Sequence edits to a minibinder against a Nocardia ABM domain-containing protein

The target was an ABM domain-containing protein from Nocardia, possibly a single domain of it.

Target sequence: MSDSPIIAIVALRVKSGAAAAARDTLAKSIPDTRAFPGCLNVTLLADAADEHRITLIEEWASLEHDRAYRKWRAGEGAVPGMADLFEGIPQFSHHTRIGE

Starting 82-residue binder: SREEAKQALVAYMTRKIREDLVGVLTPAQIEELIALADQKMDELFADPKYAGESDNTATLKILYTMMDFVDTYVDKAEAAAQ

This is the structural model for those sequences.
Amino acid sequence: MSDSPIIAIVALRVKSGAAAAARDTLAKSIPDTRAFPGCLNVTLLADAADEHRITLIEEWASLEHDRAYRKWRAGEGAVPGMADLFEGIPQFSHHTRIGE
Amino acid sequence: SREEAKQALVAYMTRKIREDLVGVLTPAQIEELIALADQKMDELFADPKYAGESDNTATLKILYTMMDFVDTYVDKAEAAAQ
């Protein structure tokens, strides 16, 4: 079965002073993520103690859908100015659901 | 700097390859992939198509390209093991 759901967790560090702009830019991009083929859910989180620590939780119908989404964001789907709101390398991890 | 961004991405990719692909690739394949990824990142960071972009934007686009590069290697390795 090659189409098991994949959960991508993306941890981002927002540059000092950019927290509001980052949340606004990410929130405006989420409808396009939810509309992308295979997206089952997207949750945008800020750390309760540090608004500069943002986590995206994305659920995709399959690894193939997740890969296609990332390719799209690398090219035609790139969000202008997004990368410049963050510092460091976005931290990606991928998971399968093992419980409720 | 662009060179500091490259070094940060190299370190990140090396760590992710080793951590994520244990049990997926053999140790020899992991070392081969790291060497190929290092070479690919040298090529990408030297590519003039990123010259007009900020270091962060170039790094993000290169990161996504490298994720696809790793995925492709793994797909080929898994197909060859059948």

All structures were computed models of the target–binder complex, and all outcomes were predicted from them rather than measured.

Round 1 combined p.Ser54Ala and p.Leu63Met. In the starting binder, loop residue Ser54 hydrogen-bonded to target Asp84, and Leu63 in helix 3 rested against target Pro90 and Phe92. Checked in silico, the pair looked like a large downgrade. Met63 kept both partners, but Ala54 made no stable contact, and binder Met67 and Asp71 lost interactions with target Arg70. The missing polar bonds may have contributed, although the two edits were not separated.

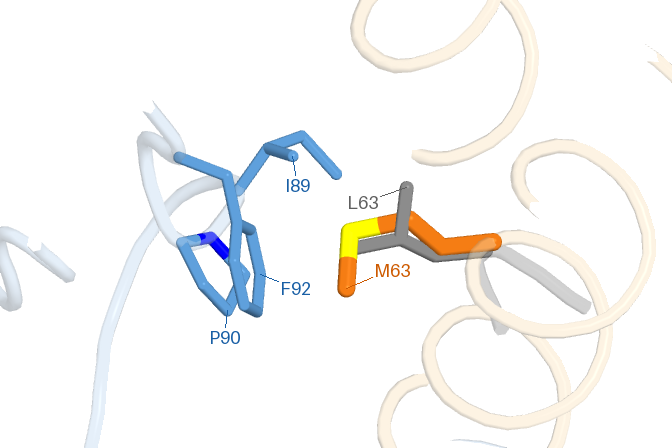
The p.Leu63Met site, with the old side chain in gray, the new one in orange, and target Ile89, Pro90 and Phe92 in blue. These views use one predicted model apiece and draw its polar contacts as dashes; the text goes by what most predictions agree on, which may be fewer bonds.

Round 2 returned to the starting design with p.Ser54Pro, again replacing the serine bonded to target Asp84. Assessed against the target, the variant showed a predicted loss in affinity. Pro54 only grazed Asp84, and the salt bridge from binder Asp71 to target Arg70 disappeared. Proline cannot donate a hydrogen bond, which probably made it a poor partner for the carboxylate.

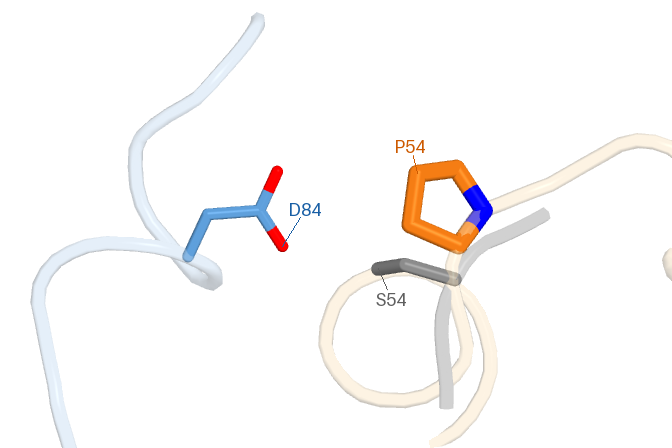
The p.Ser54Pro site with target Asp84.

Round 3 introduced p.Ala35Gln in helix 2, where the alanine had no persistent target contact. The edit was predicted to render the binder about as potent at binding as before. Gln35 also stayed clear of the target, which likely explained the indifference, and the edit was not kept.

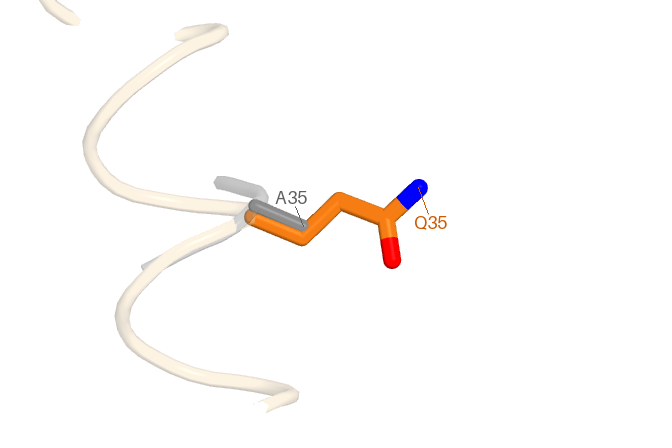
The p.Ala35Gln site, with no target residue near enough to be drawn.

Round 4 paired p.Thr57Ile and p.Asp71Thr in helix 3. Thr57 had brushed target Ala83 and Asp84, while Asp71 lay against target Arg67 and formed salt bridges with it and Arg70. The edits left the modelled hold looser than that of the current lead, still the starting design. Ile57 leaned on target Asp84, Thr71 hydrogen-bonded to target Arg67, and binder Ala8 parted from target Ile89. Either a nonpolar group beside a carboxylate or reduced contact with the arginines could have been responsible.

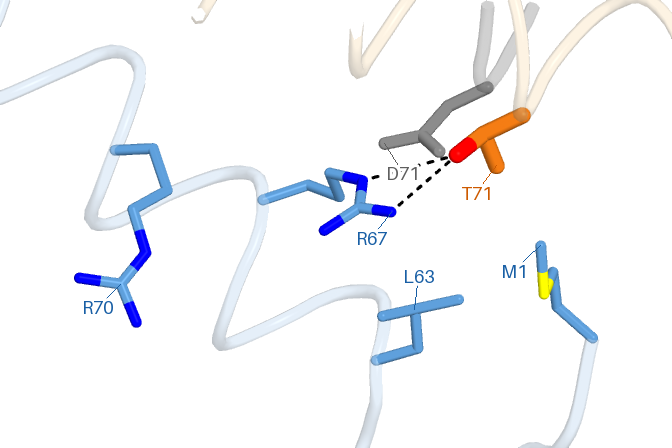
The p.Asp71Thr site with target Met1, Leu63, Arg67 and Arg70.

Round 5 applied p.Leu63Tyr to the binder leucine lying against target Pro90 and Phe92. Swapping in tyrosine was predicted to give a much weaker binder. The variant could not be placed reliably on the target, so its contacts were unknown. The bulky, rigid phenol may not have fitted the space that leucine occupied.

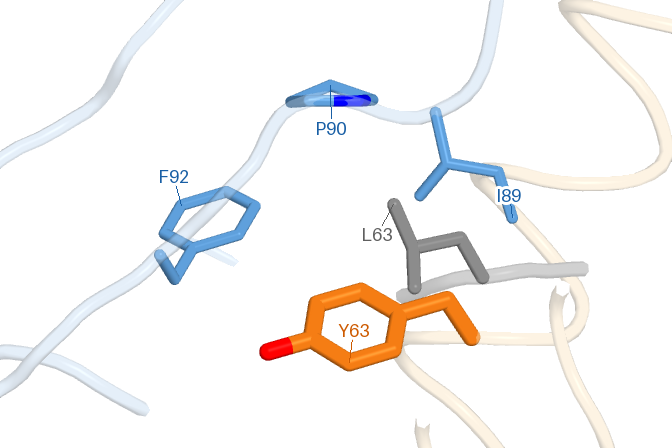
The p.Leu63Tyr site with target Ile89, Pro90 and Phe92.

Round 6 combined p.Gly52Asn, at a loop position without lasting target contact, and p.Leu60Trp, at a helix 3 position touching target Ala83. In silico, the pair looked like an upgrade, and it became the current lead. Asn52 remained off the interface, whereas Trp60 nestled among target Leu12, Met82, Ala83, Phe86, Ile89 and Pro90 and hydrogen-bonded to the Gly88 backbone. Binder Ala8 and Leu9 drew away from target Ile89, and binder Tyr64 from target Arg70. The indole plausibly filled a hydrophobic pocket beyond leucine's reach while satisfying its ring NH, although neither edit was tested alone.

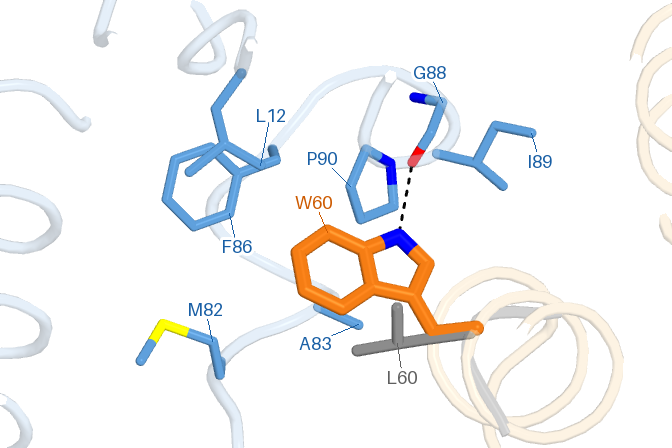
The p.Leu60Trp site with target Leu12, Met82, Ala83, Phe86, Gly88, Ile89 and Pro90.

Round 7 added p.Ser54His and p.Asp71Trp to this lead, in which Ser54 bonded to target Asp84 and Asp71 formed a salt bridge with target Arg67. Evaluated against the target, the variant showed a computed loss in affinity. His54 touched Asp84 and preserved the hydrogen bond, and Trp71 spread across target Leu63, Arg67 and Arg70. Binder Asn56 and Thr57 gained hydrogen bonds to the target's Gly88 backbone and Asp84, respectively. These richer contacts did not explain the decline.

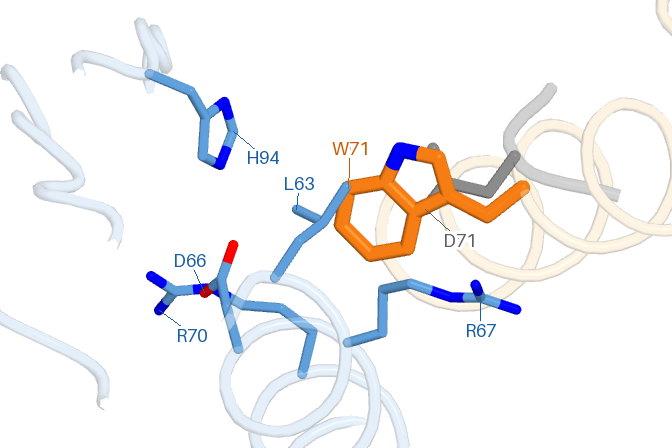
The p.Asp71Trp site with target Leu63, Asp66, Arg67, Arg70 and His94.

Round 8 tested p.Ser54Gly, removing the loop side chain facing target Asp84. The edit was expected to make the binder less potent at binding than the current lead. Gly54 had no stable partner. As with proline, the lost hydrogen bond was a likely cause, perhaps compounded here by a more flexible loop.

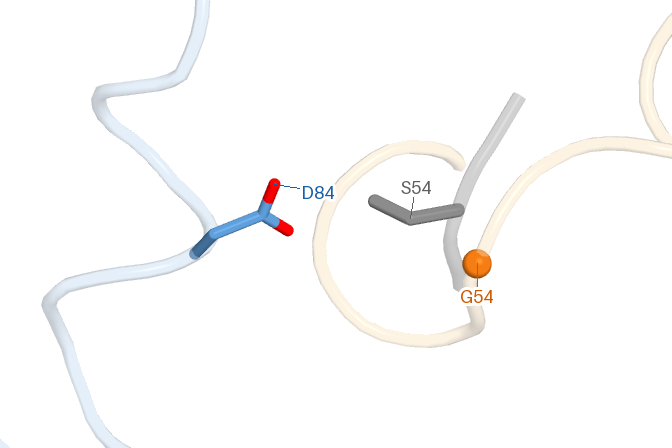
The p.Ser54Gly site with target Asp84.

Round 9 made p.Asn56Trp early in helix 3, where the asparagine touched target Ala83 and hydrogen-bonded to the backbone of Ala83 and Phe86. This left the predicted grip looser than that of the current lead. Trp56 lay against target Ala83, Gly88 and Ile89 without those bonds. Binder Lys61 gained contact with target Ala74, and binder Tyr64 with target Arg70 and Arg73, but the extra packing apparently could not replace the backbone pairing.

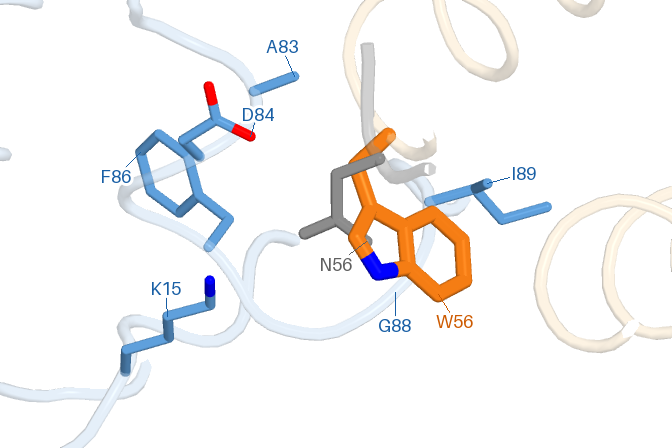
The p.Asn56Trp site with target residues including Ala83, Phe86, Gly88 and Ile89.

Round 10 introduced p.Met67Glu in helix 3, where methionine rested on target Phe92. The swap was predicted to yield a weaker binder. Glu67 formed a salt bridge with target Arg70, and binder Tyr64 gained contact with target Arg70 and Arg73, but position 67 no longer met Phe92. Nonpolar cover for that aromatic ring seemed worth more than a new charge pair.

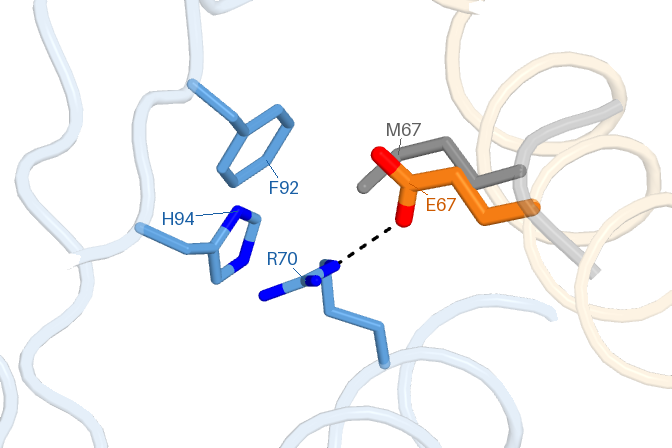
The p.Met67Glu site with target Arg70, Phe92 and His94.

Round 11 combined p.Arg15Ile in helix 1 and p.Lys61Tyr in helix 3. Arg15 had hydrogen-bonded to target Gln91, and Lys61 had skimmed target Ala74. Checked computationally, the pair looked like a downgrade. Tyr61 reached target Ala78, while Ile15 lost touch with the target. The short, nonpolar isoleucine could not replace the Gln91 bond, a plausible cost, though the tyrosine may also have contributed.

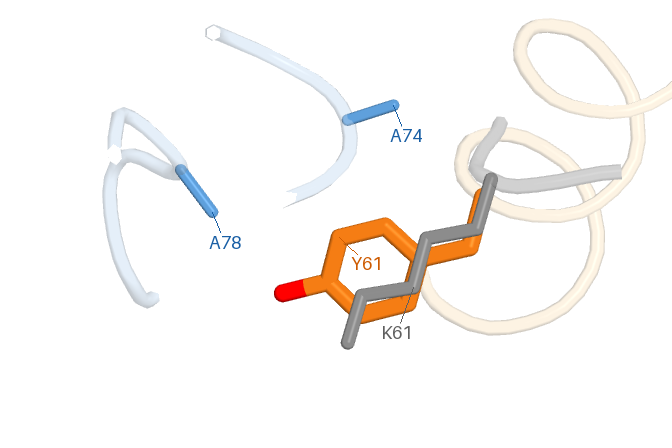
The p.Lys61Tyr site with target Ala74 and Ala78.

Round 12 tested p.Asp71Leu, replacing the helix 3 aspartate that touched and charge-paired with target Arg67. Against the target, the variant showed a predicted gain in affinity, and it became the current lead. Leu71 settled against target Met1, Leu63 and Arg67. Binder Lys61 gained contact with target Ala74, and binder Tyr64 with target Arg70 and Arg73. Leucine probably suited a nonpolar patch that included the aliphatic stem of Arg67. Threonine and tryptophan may have fitted it less well, but each had been accompanied by another edit.

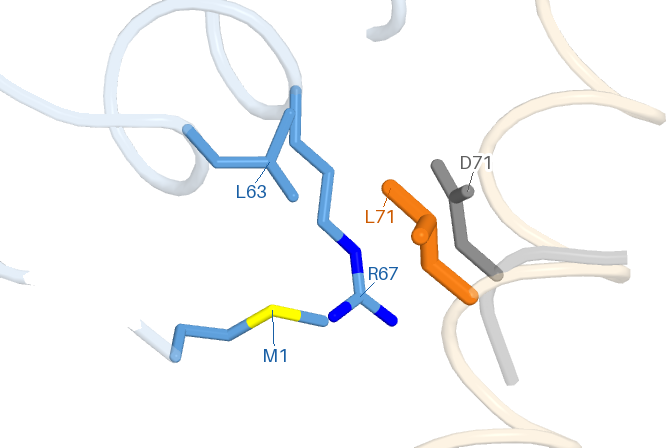
The p.Asp71Leu site with target Met1, Leu63 and Arg67.

Round 13 added p.Leu9Ile in helix 1 and p.Lys61Asp in helix 3 to the new lead. Leu9 had only grazed target Ile89, and Lys61 lay against target Ala74. The edits left the modelled hold far looser. Ile9 had no stable contact and Asp61 scarcely reached Ala74. Binder Leu63, Tyr64 and Leu71 also lost target Phe92, Arg70 and Met1, respectively. This suggested that helix 3 was less well seated, an effect that could not be assigned to either edit.

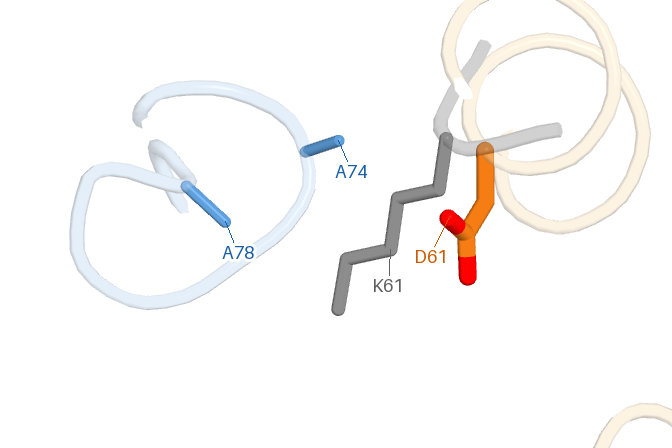
The p.Lys61Asp site with target Ala74 and Ala78.

Round 14 applied p.Asn56Val to the asparagine bonded to the target backbone at Ala83 and Phe86. Swapping in valine was expected to weaken binding. Val56 touched target Ala83 and Asp84, and binder Thr57 gained a hydrogen bond to Asp84, but the backbone bonds were gone. Both small and large hydrophobic replacements had now fared worse, pointing to the amide as the useful feature.

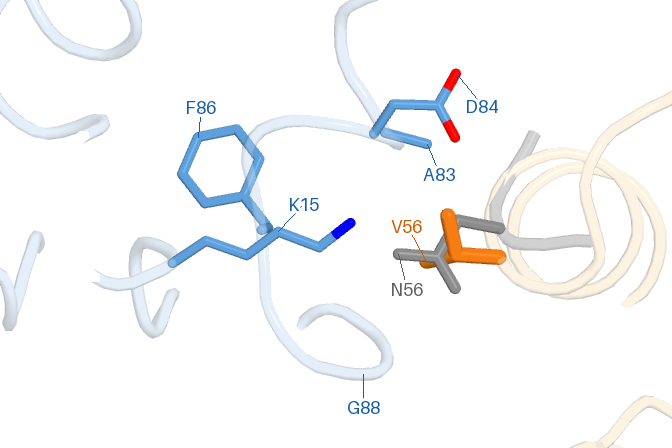
The p.Asn56Val site with target residues including Ala83, Asp84 and Phe86.

Round 15 made p.Tyr64Phe in helix 3, where tyrosine lay among target Arg70, Arg73, Ala74 and Phe92. In silico, the edit looked like a wash, and it was not carried forward. Phe64 kept the same partners, although binder Leu71 lost target Met1. The ring therefore appeared to matter more than the hydroxyl.

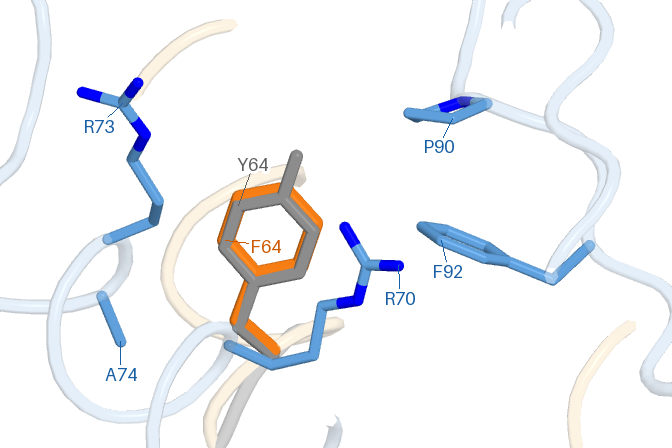
The p.Tyr64Phe site with target Arg70, Arg73, Ala74, Pro90 and Phe92.

Round 16 introduced p.Asp68Leu in helix 3. The aspartate formed a salt bridge with target Arg67 in the current lead, having paired with target Lys71 at the start. Assessed against the target, the variant showed a computed loss in affinity. Leu68 met target Lys71 and Ala74, and the binder shifted position. Binder Leu9, Tyr12 and Asn56 gained contacts with target Ile89, the Pro90 backbone and Glu87, respectively, but binder Tyr12 and Arg15 lost target Gln91, and binder Ser54 lost its bond to target Asp84. The salt bridge may have helped to fix the binder's orientation.

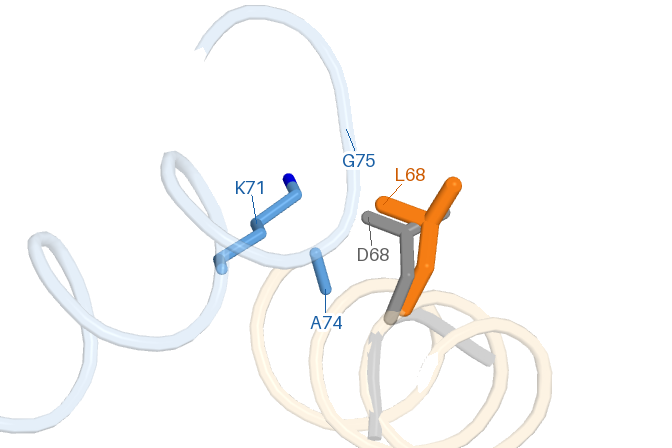
The p.Asp68Leu site, with the old binder overlaid on the new pose, beside target Lys71, Ala74 and Gly75.

Round 17 tested p.Tyr12Trp in helix 1, where tyrosine lay across target Ile89 and Gln91 and hydrogen-bonded to the Phe92 backbone. The edit was predicted to render the binder less potent at binding than the current lead. Trp12 kept Ile89 but bonded to Gln91 instead of the backbone. Binder Arg15 lost its own Gln91 bond, and binder Thr59 lost target Ile89. Tyrosine's hydroxyl probably reached the target strand in a way the larger indole could not.

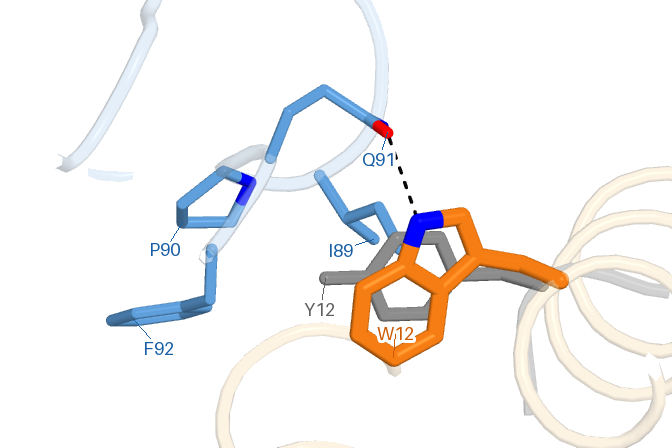
The p.Tyr12Trp site with target Ile89, Pro90, Gln91 and Phe92.

The best design overall was the lead from round 12, carrying p.Gly52Asn, p.Leu60Trp and p.Asp71Leu. It was predicted to bind far better than the starting design, and its interface was modelled with confidence.

Final binder sequence: SREEAKQALVAYMTRKIREDLVGVLTPAQIEELIALADQKMDELFADPKYANESDNTATWKILYTMMDFVLTYVDKAEAAAQ

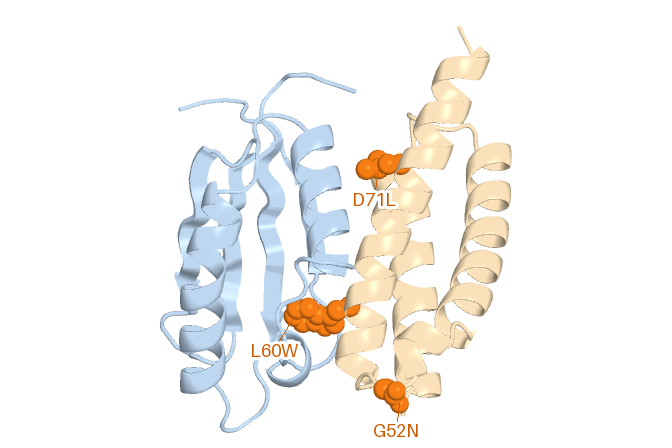
The final complex, with the target in pale blue, the binder in pale orange, and the side chains from p.Gly52Asn, p.Leu60Trp and p.Asp71Leu as orange spheres.

The predictions favored a largely hydrophobic face on binder helix 3. This comprised tryptophan at 60 for the pocket around target Leu12, Met82, Phe86 and Ile89, leucine at 63 and methionine at 67 against target Phe92, tyrosine or phenylalanine at 64, and leucine at 71 beside target Met1, Leu63 and Arg67. Around that face, they favored specific polar partners: binder Ser54 for target Asp84, binder Asn56 and Tyr12 for the target backbone, binder Asp68 for target Arg67 and, less certainly, binder Arg15 for target Gln91. Binder Lys16 and Asp75 also engaged the target's Phe92 backbone and Arg67, respectively, but were never varied.

The predictions disfavored proline or glycine at binder position 54, hydrophobic replacements at 56 or 68, tryptophan at 12, tyrosine at 63 and glutamate at 67. Replacing binder Lys61 also fared poorly, though only in paired edits. Added packing was favored where it met a nonpolar patch of the target, and not where it displaced a hydrogen bond to the target backbone.